Side-chain replacements in a helical minibinder against an MJ1316 domain protein

The starting design is a 79-residue minibinder that lays two helices against its target, the MJ1316 RNA cyclic group end recognition domain-containing protein from Thermoplasmata. Every structure described here is a model, and every effect on binding is computed from those models rather than measured.

Target sequence: MPHIREILNEIKWTKDLRDVTVWYIHRGALRNMKCISGVEITGIGKSFLETTSASIPYHRIVKIMYGNNIVFNRFKLHQKDKQL

Starting binder sequence: NNHFHFSKKEQKIIMEIYADLLDIVEPLAMKKVKLEKQLEKDPHSKKLNKKLKIELKKMKGVWEIIVMVVVLIKLMLNQ

This is the structural model for those sequences.
Amino acid sequence: MPHIREILNEIKWTKDLRDVTVWYIHRGALRNMKCISGVEITGIGKSFLETTSASIPYHRIVKIMYGNNIVFNRFKLHQKDKQL
Amino acid sequence: NNHFHFSKKEQKIIMEIYADLLDIVEPLAMKKVKLEKQLEKDPHSKKLNKKLKIELKKMKGVWEIIVMVVVLIKLMLNQ
């Protein structure tokens, strides 16, 4: 079960999805990165985040914020990563 | 202790490689889903099962590389 899907569903049902910001990898955007607001989200699917402009696969999502709080960061360094 | 620094050019190249890998894996994932749907309708097809096995192997190979590039990006961004 994708961690991202759980986070977004929790926010949808217990908080306010409109306060979400999502960053994802998109070819053609500046640094191949694009940002959407939670107001653009139309559905939280099994494998895709549905928006007014695109279907975004969860594996492209690199950061999610709720207000000013980071709730998901694909590139956050963890202790296990330092083992390499 | 060595301090790892990535130049602006290196950071751009690494992010481009990451985007390229995602572009490669997405069509494979879509083909996998298509084959799985076809197998629901024809579960005993040896041809479809063989095709699915090939796609799963390709996806695993690409995904292993993606995981290593993610570790590299973590080091790059958290230096």
């Amino acid at each position: 079960m994708p961690h991202i899907r759980e986070i977004l569903n929790e926010i949808k049902w217990t908080k306010d999805l409109r306060d979400v910001t999502v960053w994802y990898i998109h070819r053609g955007a500046l640094r191949n990165m694009k940002c959407i607001s939670g107001v653009e989200i139309t559905g939280i699917g099994k494998s895709f985040l549905e928006t007014t402009s695109a279907s975004i696969p969860y594996h492209r999502i690199v950061k999610i914020m709720y207000g000013n709080n980071i709730v998901f960061n694909r590139f956050k360094l963890h202790q296990k990563d330092k083992q390499l | 202790n060595n301090h790892f620094h990535f130049s602006k050019k290196e950071q751009k190249i690494i992010m481009e490689i990451y985007a390229d890998l995602l572009d490669i894996v997405e069509p494979l994932a879509m083909k996998k889903v298509k084959l799985e749907k076809q197998l629901e309708k024809d579960p005993h097809s040896k041809k479809l099962n063989k095709k699915l096995k090939i796609e799963l192997k390709k996806m695993k190979g690409v995904w292993e590389i993606i995981v290593m590039v993610v570790v590299l990006i973590k080091l790059m961004l958290n230096q």

The binder's first helix sets Y18 and L22 against target I25, and presents an acidic row, E16, D20, D23 and E26, to target R27 and R60. The second helix gathers V70, I73, K74 and L77 around target F75, a loop residue, and rests W63 on target H59. Target residues are always marked as such, and all others belong to the binder. Each round makes one replacement in the current lead, which at first is the starting design.

Round 1 makes V25T in the first helix, and it is predicted to be neutral. Valine only grazes target H59, and the similarly sized threonine does the same. The neighbouring E26 loses its hydrogen bond and packing with that histidine at no evident cost. The starting design remains the lead.

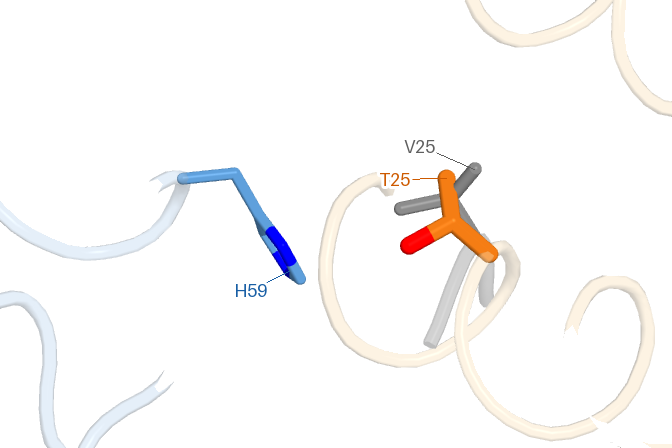
V25T beside target H59, with the old side chain in gray, the new one in orange and the target in blue. Here and below, any dashes link polar atoms that lie close in one sampled model; a bond that most other predictions lack is treated as absent in the text.

In round 2, K74Q in the second helix is disfavored by the calculation. The lysine lies along target F75, K76 and L77 and forms a salt bridge with target D81. Glutamine keeps target F75 and L77 and hydrogen bonds to the backbone of target R74, but lets go of the others. The exchange seems a poor one in this pose, though no single lost contact can be blamed.

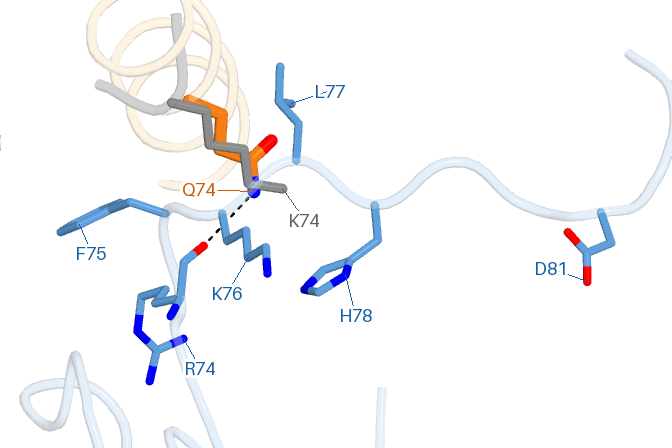
K74Q with target residues R74 to H78 and D81.

With L22N, in round 3, the design is far less likely to bind, by the model. The leucine sits against target I25 and R60, whereas the asparagine variant cannot be placed reliably on the target. Its contacts are therefore unknown, but a polar amide is probably a poor substitute for hydrocarbon next to an isoleucine.

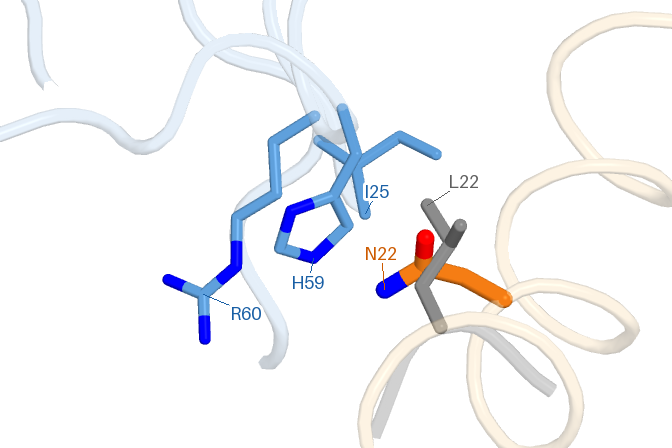
L22N with target I25, H59 and R60.

Round 4 shortens a first-helix acid with E26D, which the calculation strongly favors. Like glutamate, aspartate hydrogen bonds to target H59 and pairs with target R60. The gains appear nearby: V25 settles on target H59, K32 hydrogen bonds to target S47, and V33 meets target F48. Holding the same partners on a shorter tether plausibly draws this stretch of helix closer. The variant becomes the current lead.

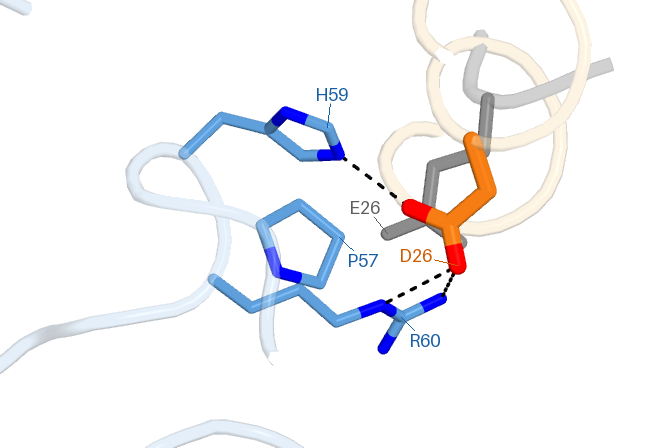
E26D with target P57, H59 and R60.

Round 5 tries M30E, one turn further along, and the prediction hardly moves. Methionine rests on the ring of target F48, which glutamate only brushes, and W63 loses its packing and backbone hydrogen bond with target Q83. Neither contact appears essential, and the lead keeps its methionine.

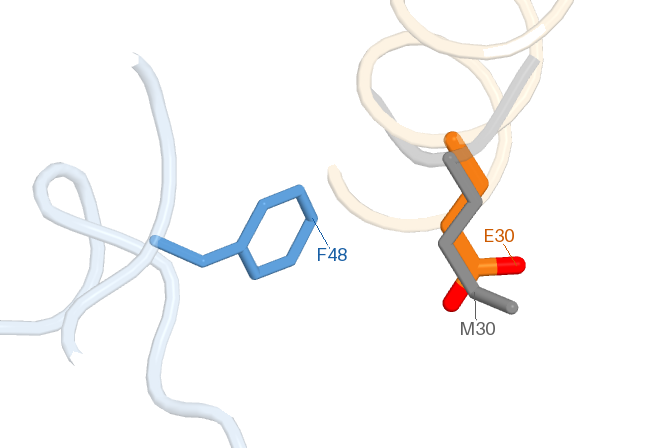
M30E beside target F48.

Round 6 makes K74Q in the lead carrying D26, where it is predicted to be neutral. Here the lysine touches target F75 and K76 and bonds to the backbone of target Q79, with no salt bridge to give up. Glutamine keeps those contacts, adds target L77, and also bonds to the backbone of target R74 and K76. The contrast with round 2 suggests that the effect depends on how the surrounding interface sits. K74 stays.

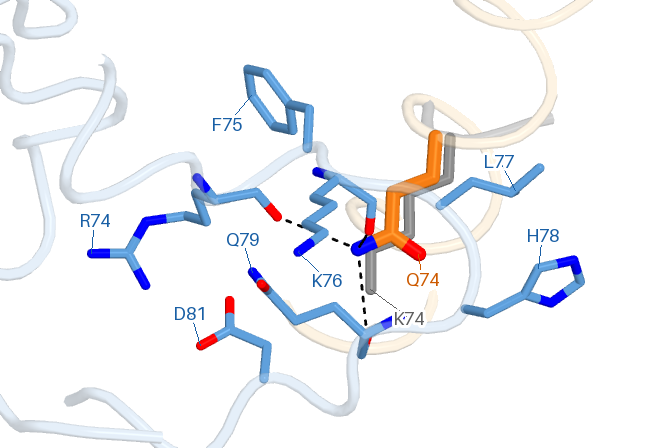
K74Q with target residues R74 to Q79 and D81.

In round 7, the first-helix replacement K32M is predicted to be deleterious. Methionine cannot donate the lysine's hydrogen bond to target S47 and finds no stable partner. V33 also leaves target F48, and contacts between the second helix and the target's tail are reshuffled. The cost may come from these wider shifts as much as from the hydrogen bond.

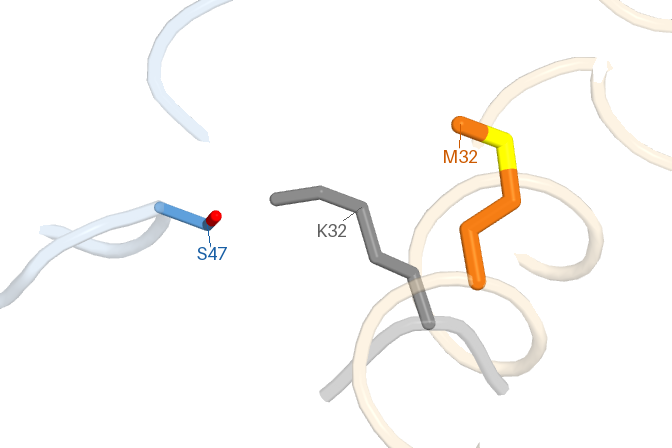
K32M beside target S47.

Round 8 introduces V25Y, and the design is more likely to bind, by the model. Both side chains lie against target H59, but tyrosine presumably offers the histidine a broader surface. L22 gains a backbone hydrogen bond with target R60, while V71 and K74 reach target L84 and D81, respectively. Among the losses is the bond from K32 to target S47, so that bond seems dispensable here. Y25 joins D26 in the current lead.

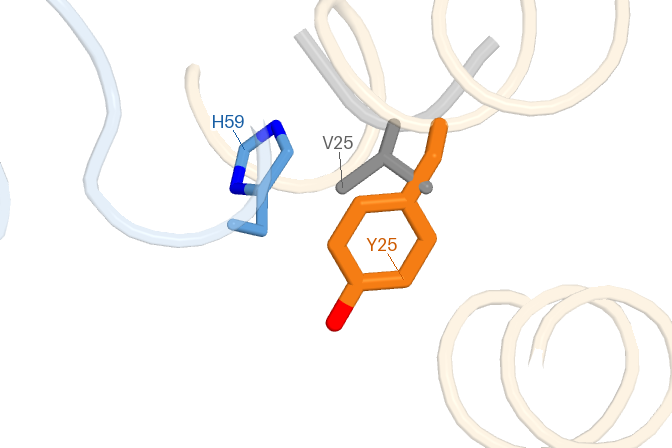
V25Y beside target H59.

N2D, in round 9, is neither favored nor disfavored. This position lies in a loop at the binder's N terminus, and neither residue makes a lasting contact with the target, which fits the lack of effect. The lead is unchanged.

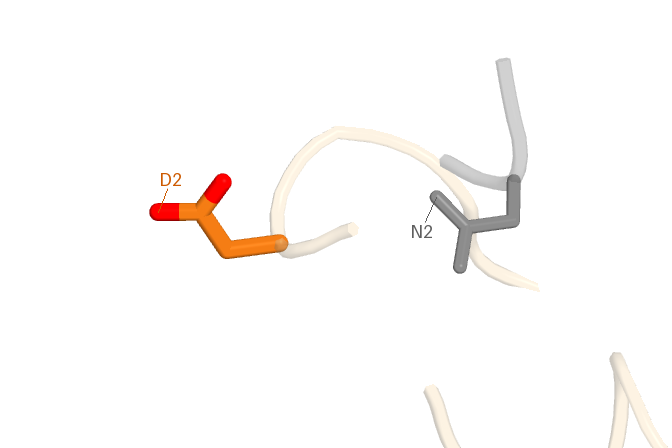
N2D with the old binder laid onto the new pose and no target residue near enough to draw.

Round 10 places V71Q in the second helix, with a neutral prediction. Valine leans on target L84, while glutamine merely skims target D81, and K74 loses its packing against that aspartate. These contacts with the end of the target chain seem to count for little, and V71 is retained.

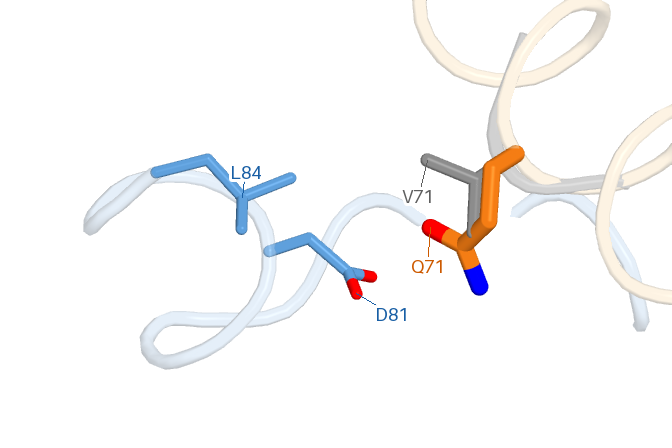
V71Q with target D81 and L84.

In round 11, D26S is strongly disfavored by the calculation. Serine hydrogen bonds to both target H59 and R60, but a neutral hydroxyl cannot reproduce the aspartate's salt bridge to the arginine. V71 and K74 also lose some packing. Taken with round 4, this suggests that the site wants a negative charge on a short side chain, and that hydrogen bonding alone is not enough.

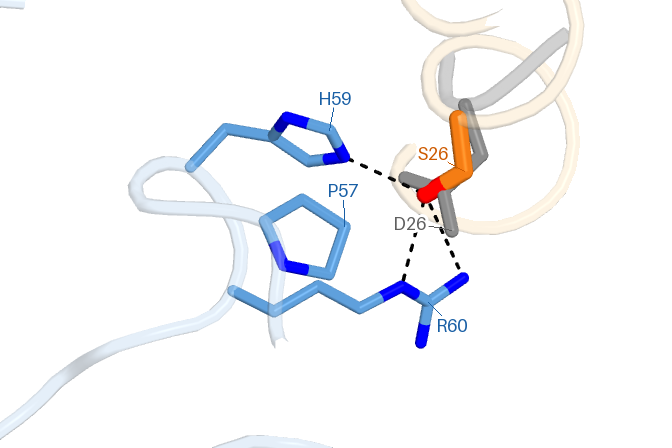
D26S with target P57, H59 and R60.

Round 12 makes V33K in the first helix, predicted to be highly deleterious. In this lead the valine is only in glancing contact with target S47 and F48. Lysine lies against target F48 and forms a salt bridge with target E50, while V71 and K74 lose packing on the other helix. The contacts do not readily explain so large a penalty, and they show that a new salt bridge is no guarantee of a better prediction.

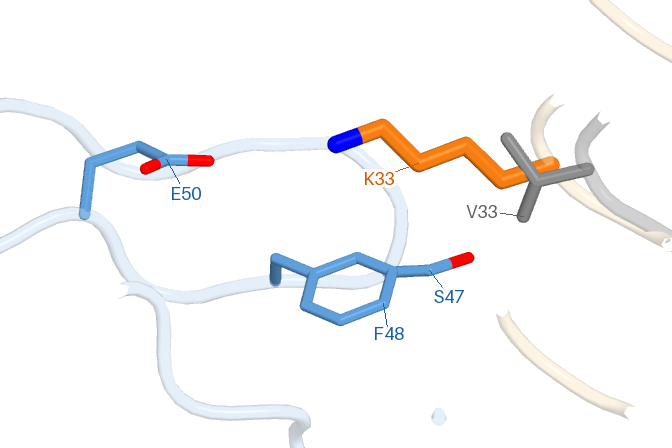
V33K with target S47, F48 and E50.

The second-helix replacement I73Y, in round 13, leaves the design much less likely to bind, by the model. Tyrosine touches target F75 as isoleucine does, but the packing around that ring changes, with M15 gaining contact and L77 losing it. The bulkier side chain may distort the pocket that holds the phenylalanine.

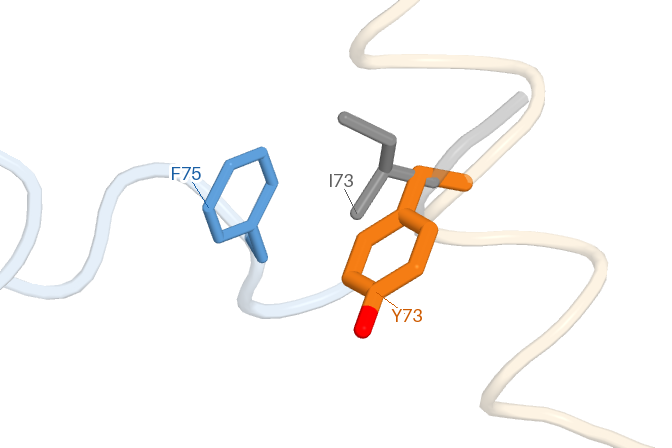
I73Y beside target F75.

Round 14 tests Y18H, and the calculation disfavors it. From the first helix, tyrosine spans target I25, V62 and F75, linking the target's strands to its loop. Histidine keeps target I25 and F75 but falls short of target V62. A smaller, more polar ring probably covers this hydrophobic patch less well.

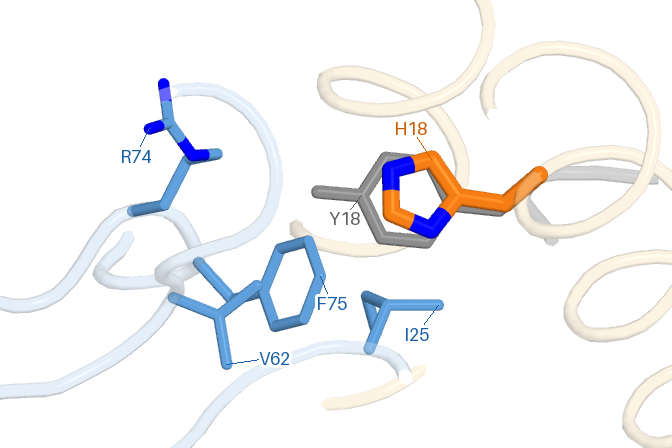
Y18H with target I25, V62, R74 and F75.

In round 15, L75R in the second helix is predicted to be neutral. Leucine scarcely reaches target L77 and D81, whereas arginine hydrogen bonds to the backbone of target D81 and lies against target L84. Adding contacts at the target's tail seems to matter as little as removing them does in round 10, and the replacement is not kept.

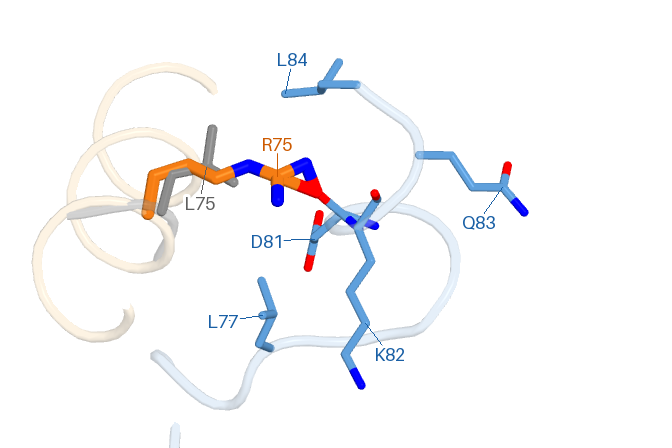
L75R with target L77 and target residues D81 to L84.

Round 16 makes L22D, which is heavily disfavored by the calculation. The leucine contacts target I25 and R60 and has a backbone hydrogen bond with the latter, but the aspartate variant yields no trustworthy pose. A nearby arginine is apparently not enough to make an acid welcome. Together with L22N, this points to a need for hydrophobic bulk at position 22.

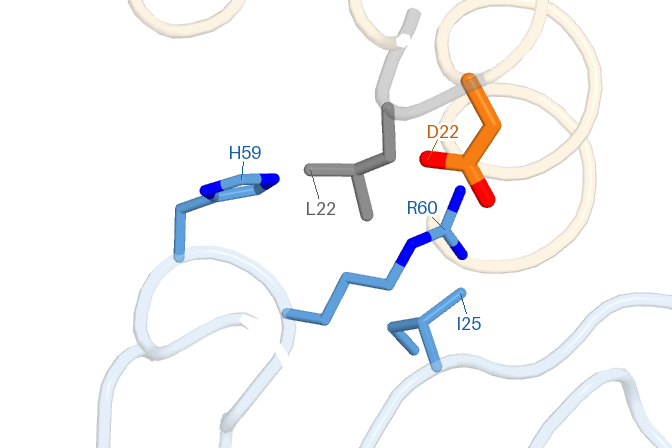
L22D laid onto the earlier design's pose, with target I25, H59 and R60.

In round 17, A29H in the first helix is predicted to be beneficial. Alanine hardly reaches target H59, while histidine lies against both target F48 and H59, with no contacts changing elsewhere. The ring likely fills space left open between those two side chains. H29 is carried forward with Y25 and D26 in the current lead.

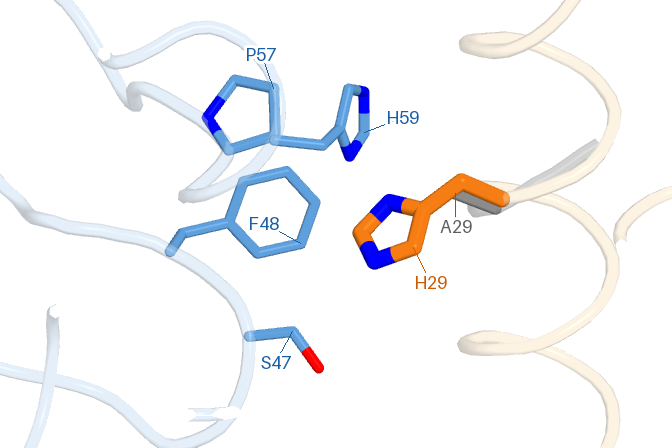
A29H with target S47, F48, P57 and H59.

Round 18 tries Y25L, and the design is about as likely to bind as before, by the model. Leucine keeps target H59 and adds target L84, which M59 and W63 now also touch. H29 reaches target S47, while V71 and K74 lose contacts with the tail. Since threonine matches valine and leucine matches tyrosine, reach seems to matter more here than aromaticity. Y25 stays.

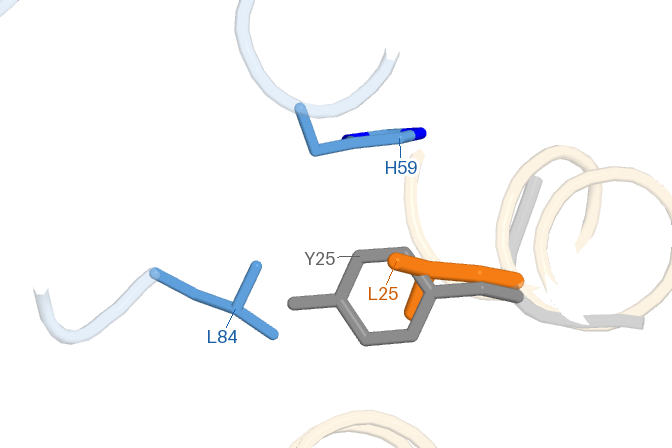
Y25L with target H59 and L84.

K74A, in round 19, is predicted to be neutral. Alanine still touches target F75 and L77, but gives up target K76 and the salt bridge with target D81, and V71 comes off target L84. That salt bridge thus looks dispensable in this lead, which cautions against using it alone to explain round 2. The lead keeps its lysine.

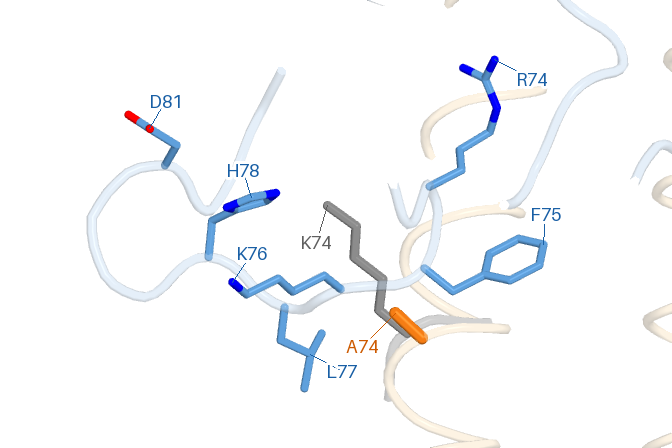
K74A with target residues R74 to H78 and D81.

The best design of the series is the lead from round 17, carrying V25Y, E26D and A29H. The calculation strongly favors it over the starting design, and its interface is modelled with confidence.

Final binder sequence: NNHFHFSKKEQKIIMEIYADLLDIYDPLHMKKVKLEKQLEKDPHSKKLNKKLKIELKKMKGVWEIIVMVVVLIKLMLNQ

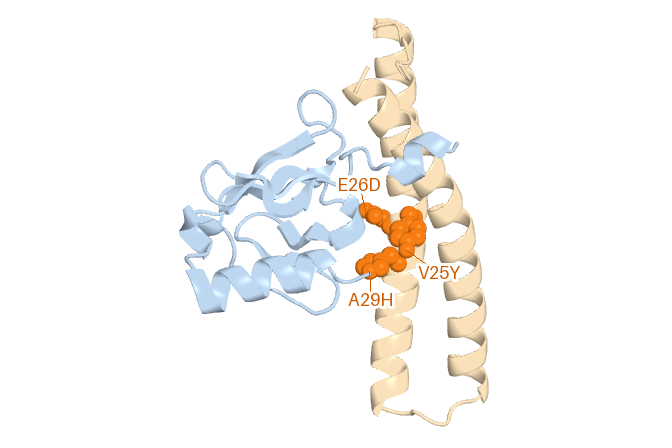
The whole final complex, with the target in pale blue, the binder in pale orange and the side chains that differ from the start as orange spheres.

Against this target, the predictions favor a hydrophobic centre bordered by acids. Leucine at 22 and tyrosine at 18 cover the patch around target I25, while V70, I73 and L77 enclose target F75. Position 26 does best with a short acid, aspartate, that engages target H59 and R60 together. E16, D20 and D23 also form salt bridges with target R27 or R60, although no replacement tests them. Around target H59 and F48 the model rewards fuller packing, from tyrosine or leucine at 25 and histidine at 29.

The changes to avoid, by the same predictions, are a small polar or acidic residue at 22, loss of the charge at 26, histidine at 18, methionine at 32, lysine at 33 and a ring as large as tyrosine at 73. Positions 2, 30, 71 and 75 tolerate the replacements tried, and tolerance at 74 appears to depend on the rest of the design. Extra contacts with the target's tail bring little predicted benefit compared with a close fit of the first helix against target F48, H59 and R60.